# Editing a nanobody against a YchJ family protein

The surface this nanobody covered on the YchJ family protein of *Treponema socranskii* was built from helices and strands, with aromatic side chains lying among charged ones.

Target sequence: MTNEKIDMCPCGSGKKYADCCEPVITGKTKAATAEALMRARYTAYVVHEIDFIVNTCKEGEGRGDIDRKATEDWSNQSVWHGLKILRTEKGAAGDTEGIVEFEADYTRHGLRDKHHETAAFEKTDGEWL

Starting nanobody: QVQLVESGGGLVQAGGSLRLSCAASGSTISGYPNGWYRQAPGKERELVAAITAREELTYYADSVKGRFTISRDNAKNTVYLQMNSLKPEDTAVYYCAAEHIFRIGYYWGQGTQVTVSS

All structures and binding effects described here came from a prediction model, with no laboratory measurement. Residues are numbered sequentially along each chain, without an antibody scheme. Edited residues belong to the nanobody, mostly to its binding loops CDR1 to CDR3, and the residues they touch belong to the target.

## Trial 1: I101P

I101 in CDR3 rested against the target's W74, Y106 and H115. Proline improved predicted binding and was carried forward. It kept the W74 and H115 contacts, so the gain may have come from stiffening the loop.

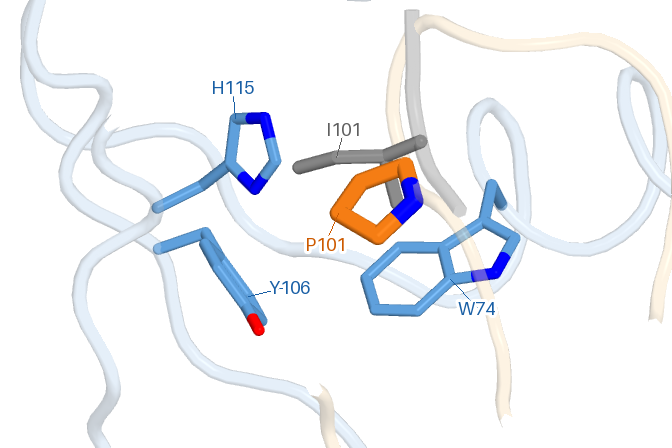
I101P beside target W74, Y106 and H115, with the old side chain gray, the new one orange and target residues blue. Each close-up shows one of several predicted models, with close polar atoms joined by dashes; the description keeps to bonds found in a majority of the models.

## Trial 2: E99K, P101N and Y106T

E99 touched target W74 and formed a salt bridge with R108, P101 met W74 and H115, and nanobody Y106 contacted A70 and R108. Predicted binding was greatly reduced, and no reliable pose emerged. Lysine may have repelled R108, but no edit was isolated.

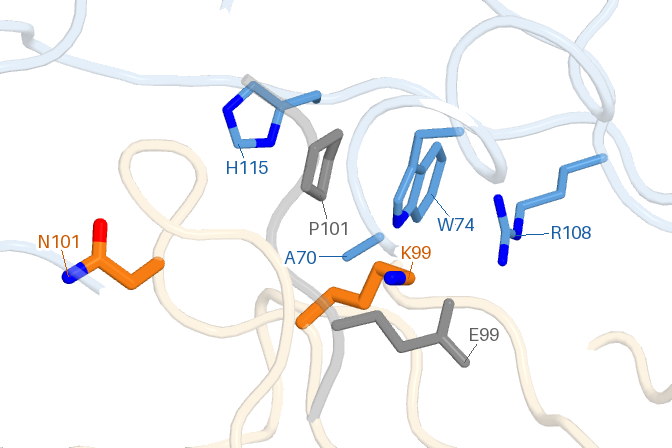
P101N and E99K, overlaid on the earlier pose, near target A70, W74, R108 and H115.

## Trial 3: T58E and P101Q

T58 in CDR2 grazed target L111, while P101 lay against W74 and H115. The pair reduced predicted binding. The nanobody shifted and glutamine kept only W74, consistent with proline having helped shape the loop.

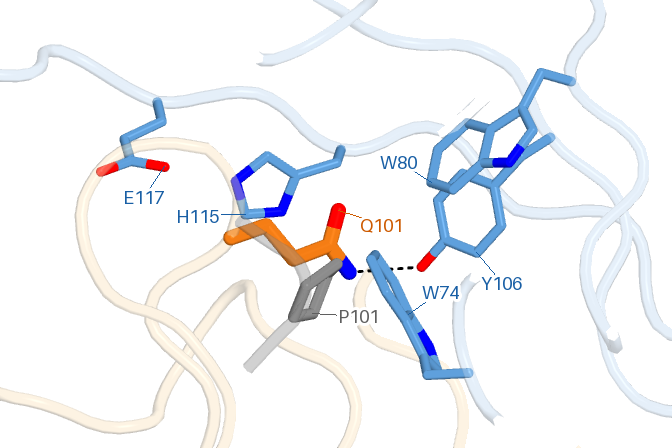
P101Q near target W74, Y106 and H115.

## Trial 4: T52R and P101S

T52 in CDR2 sat against target L111 and D113, and P101 against W74 and H115. Predicted binding was sharply reduced. Without a dependable pose, crowding by arginine and loosening by serine remained guesses.

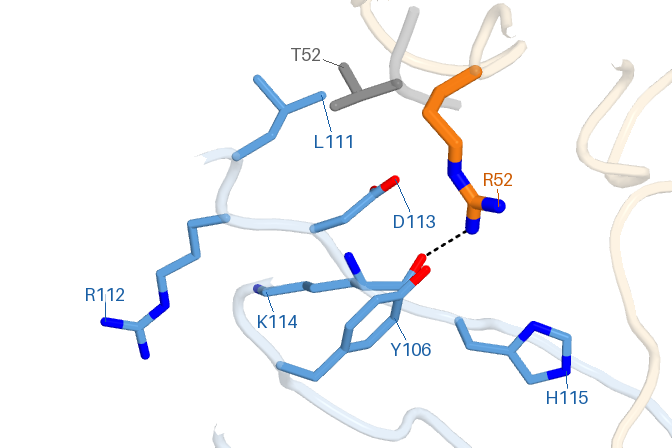
T52R near target L111, R112 and D113.

## Trial 5: P33Y and R103S

P33 in CDR1 touched target W74, and R103 in CDR3 formed salt bridges with E61 and E117. Predicted binding was greatly improved, and both edits entered the running best.

In a shifted pose, tyrosine kept W74 and hydrogen-bonded to H109, while serine bonded to E117 through both backbone and side chain. CDR2 also gained hydrogen bonds to D113. This network plausibly outweighed the lost salt bridges, though neither edit could be credited alone.

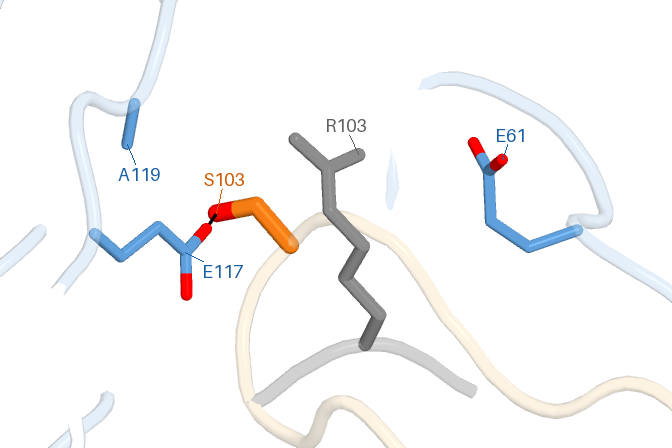
R103S near target E61, E117 and A119.

## Trial 6: A53K

The backbone of A53 in CDR2 hydrogen-bonded to target D113. With lysine there, predicted binding was strongly reduced. Lysine reached H115, but nanobody positions 53 to 55 all lost their backbone bonds to D113, suggesting that the long side chain displaced the loop.

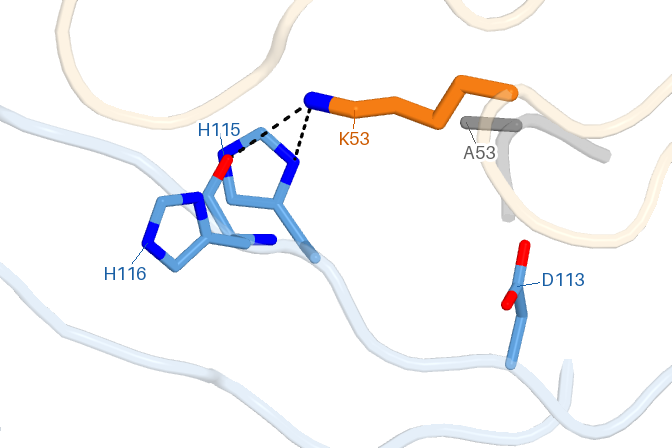
A53K near target D113, H115 and H116.

## Trial 7: L57V and Y106L

L57 touched target L111, and nanobody Y106 lay across the helical residues D67, A70, T71 and W74. Predicted binding was greatly reduced. Valine still reached L111, but leucine retained only A70, making lost helix coverage the likelier cause.

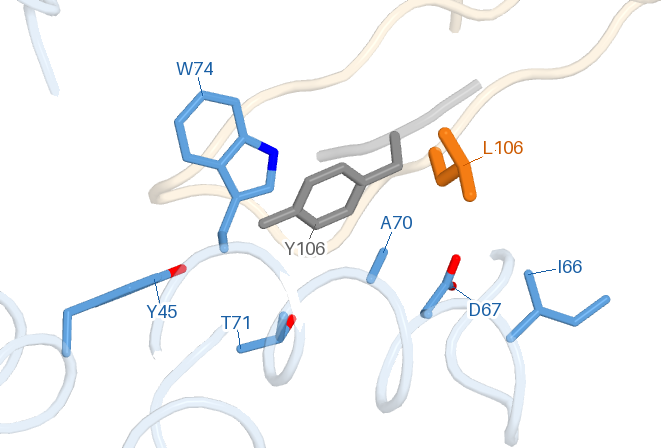
Y106L near target D67, A70, T71 and W74.

## Trial 8: E55R and I104V

E55 made a backbone bond to target D113 despite their shared negative charge, and I104 only brushed E61 and E117. Predicted binding was essentially unchanged, so neither edit was kept. Arginine removed the repulsion and bonded to the R112 backbone, perhaps offset by nanobody A53 losing its bond to D113.

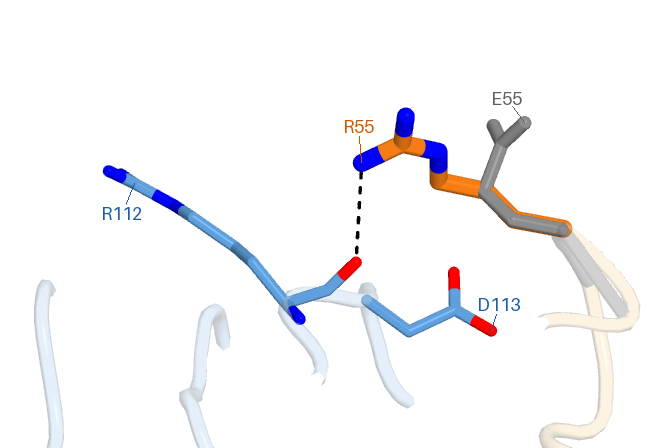
E55R near target R112 and D113.

## Trial 9: Y33H and R54W

Y33 contacted target W74 and H109. R54 formed a salt bridge with E103 and a backbone bond to D113, close to the positive K114. These edits greatly reduced predicted binding. Histidine traded H109 for target Y106, while tryptophan kept only the backbone bond. Losing the salt bridge may have contributed.

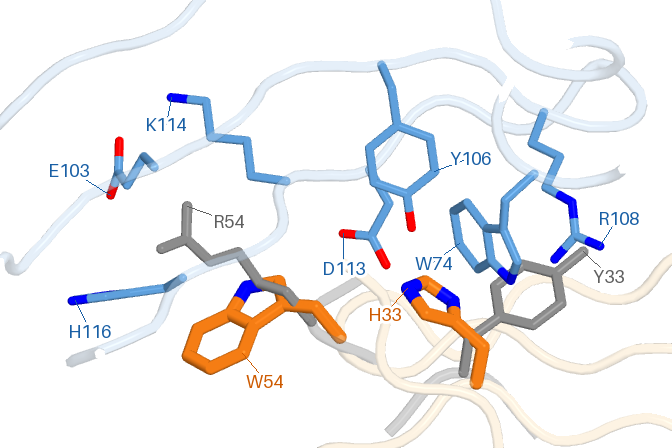
Y33H and R54W near target W74, E103, Y106 and D113.

## Trial 10: Y106I

Nanobody Y106 spanned target D67, A70, T71 and W74. Predicted binding was reduced. Isoleucine, like leucine, reached only A70, suggesting that this helix face suited a broad aromatic ring better than a branched side chain.

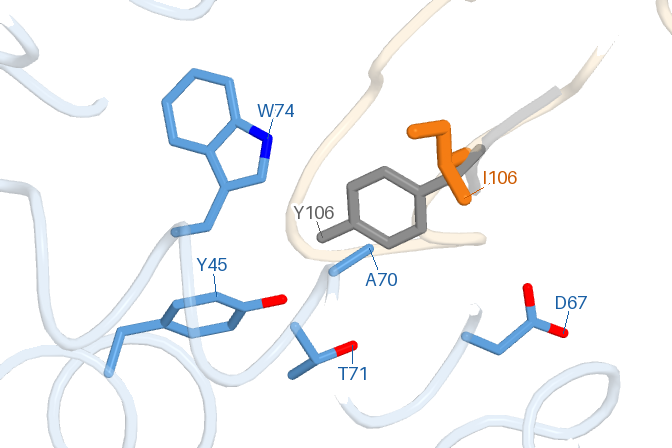
Y106I near target D67, A70, T71 and W74.

## Trial 11: H100S

H100 in CDR3 leaned on target H115 and E117. Serine left predicted binding about the same and was not kept. It scarcely reached either residue, so the histidine's contacts probably added little.

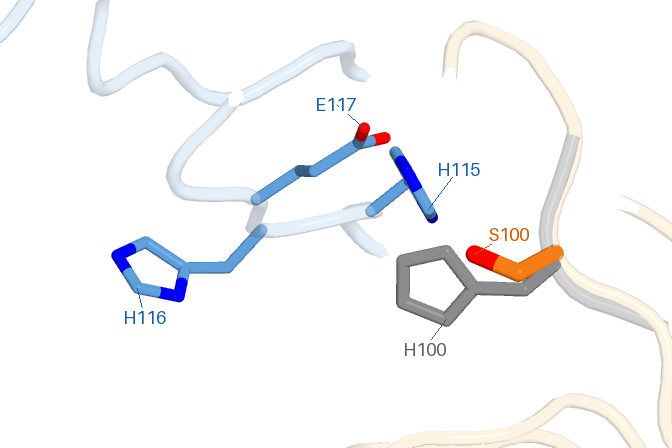
H100S near target H115, H116 and E117.

## Trial 12: T52V and S103A

T52 touched target L111 and hydrogen-bonded to D113, while S103 bonded to E117. Predicted binding was heavily reduced. Both replacements stayed in contact but lacked the hydroxyl that had bonded to an acidic partner, so at least one of those bonds probably mattered.

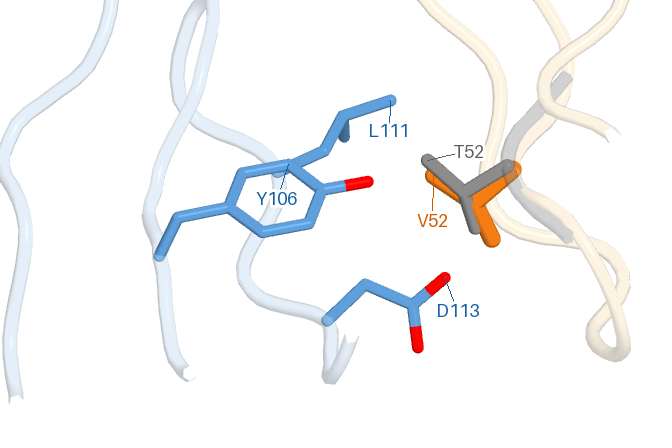
T52V near target Y106, L111 and D113.

## Trial 13: E55R, F102L and I104V

Nanobody F102 occupied a pocket lined by target M38, Y42, Y45, W80, F102, A104 and H115. E55 adjoined D113, and I104 skimmed E61 and E117. Predicted binding was improved, and all three edits were carried forward.

Leucine kept most of the pocket contacts, arginine bonded to the R112 backbone, and valine reached R63 and G64. Since the other two edits had been neutral in trial 8, F102L appeared decisive in their company, perhaps by letting CDR3 settle differently.

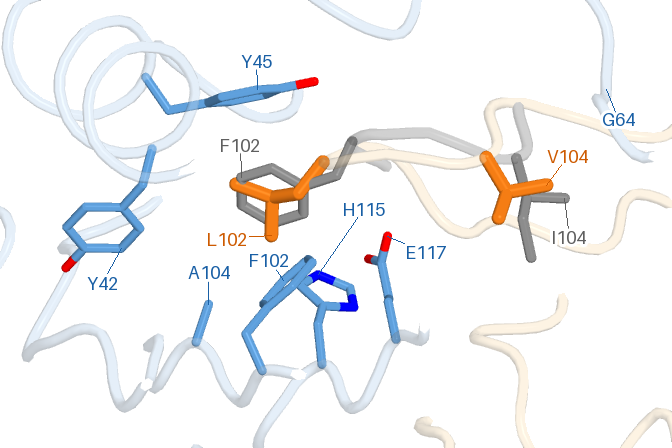
F102L and I104V near target Y42, Y45, G64 and F102.

## Trial 14: Y33E, L102W and Y106N

Y33 touched target W74, L102 filled the pocket, and nanobody Y106 covered the helix, hydrogen-bonding to T71. Predicted binding was greatly reduced. Glutamate gained a salt bridge to R108 and tryptophan stayed in the pocket, but asparagine hardly reached the helix. That loss echoed the earlier replacements at 106, though any of the edits could have contributed.

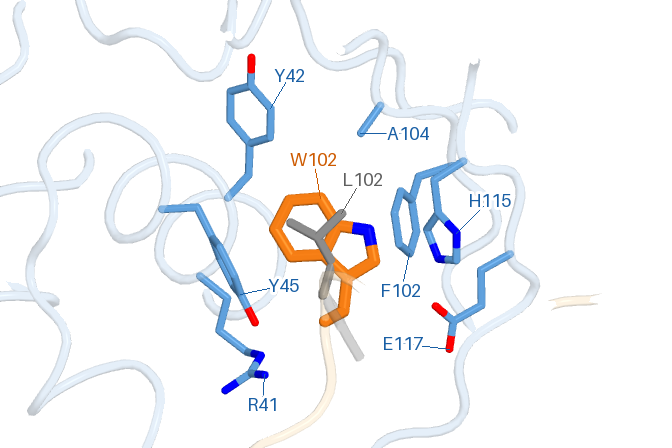
L102W near target Y42, Y45, F102 and H115.

## Trial 15: H100S and G105K

H100 rested on target E117, and G105 lightly touched G64 and D65. Together the edits improved predicted binding and joined the running best. Both new residues made only glancing contacts, which did not explain the gain. Elsewhere, nanobody V104 gained packing against C57 and nanobody Y106 against T71, hinting at a loop adjustment.

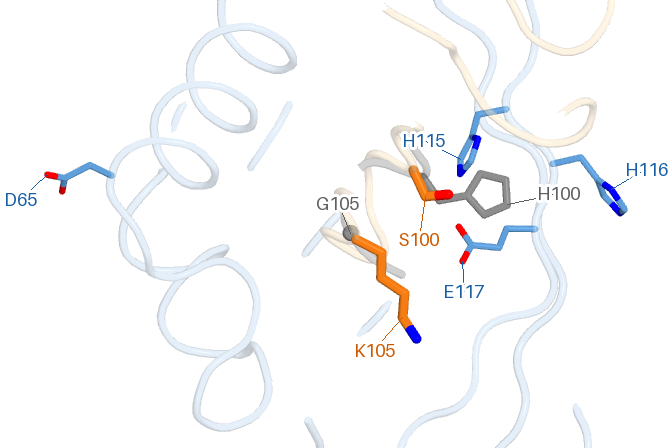
H100S and G105K near target D65, H115 and E117.

## Trial 16: P101A and V104I

P101 contacted target Y45, W74 and H115, while V104 nestled against I53 and C57. Predicted binding was sharply reduced. Alanine lost H115, whereas isoleucine kept its partners and added R41. Losing proline's rigidity was again a plausible cause.

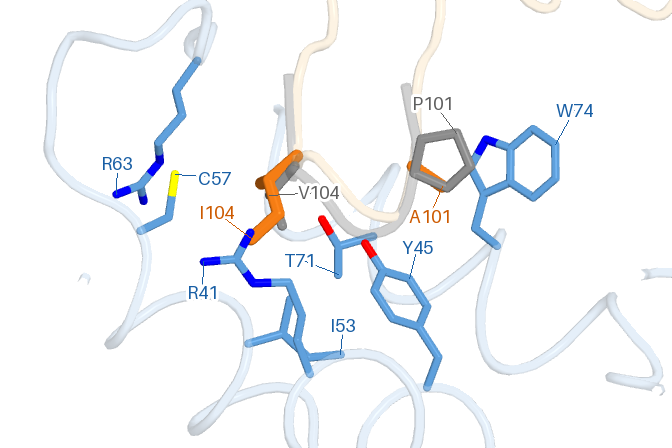
V104I and P101A near target Y45, I53, C57 and W74.

## Trial 17: Y33W, E56G and L102F

Y33 touched target W74, E56 grazed D113, and L102 sat against M38, Y42, Y45 and F102. Predicted binding was reduced. Both larger rings gained contacts, but position 102 lost its backbone bond to Y45, and glycine may have loosened CDR2.

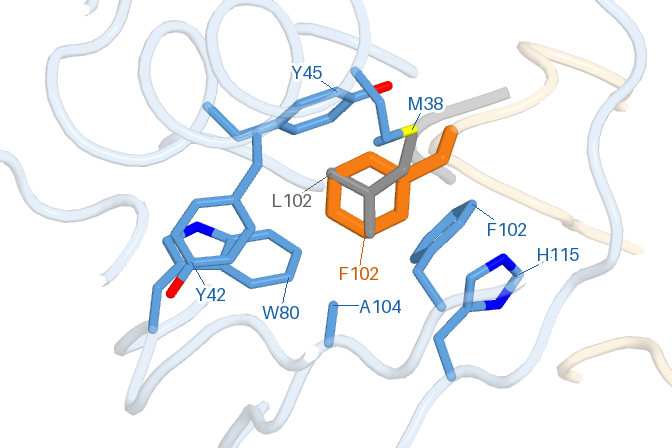
L102F near target M38, Y42, Y45, W80 and F102.

## The resulting design

The overall best came from trial 15 and carried P33Y, E55R, H100S, I101P, F102L, R103S, I104V and G105K. Its predicted binding was greatly improved over the start, and its interface was modelled with confidence.

Final nanobody: QVQLVESGGGLVQAGGSLRLSCAASGSTISGYYNGWYRQAPGKERELVAAITARRELTYYADSVKGRFTISRDNAKNTVYLQMNSLKPEDTAVYYCAAESPLSVKYYWGQGTQVTVSS

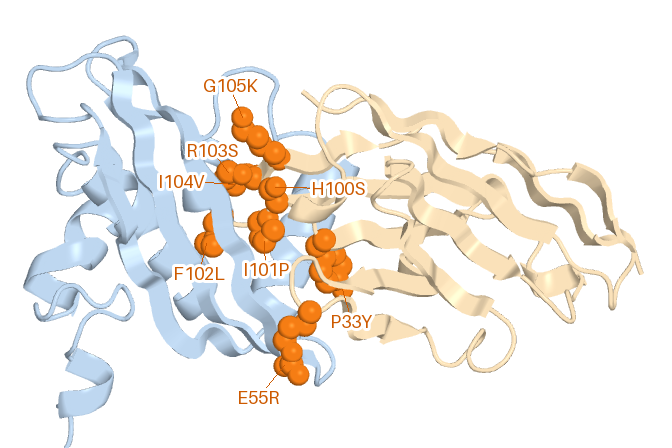
The final complex, with the target pale blue, the nanobody pale orange and side chains that differ from the start as orange spheres.

## What this target wants from a binder

The predictions favored a CDR3 with proline at 101 against target Y45, W74 and H115, leucine at 102 in the hydrophobic pocket, and tyrosine at 106 across the helix around A70 and T71. Valine at 104 and the CDR1 tyrosine at 33 extended the packing.

On the strands, they favored small hydroxyl side chains facing acidic residues: nanobody T52 with target D113, and S103 with E117. The preferred CDR2 also kept a small alanine at 53, backbone bonds to D113, and an arginine at 54 paired with target E103.

The predictions argued against lysine at 53 and against giving up the ring at 106. Variants that replaced the proline, removed both hydroxyls or put an aromatic ring back at 102 also fared worse, though always with several edits at once.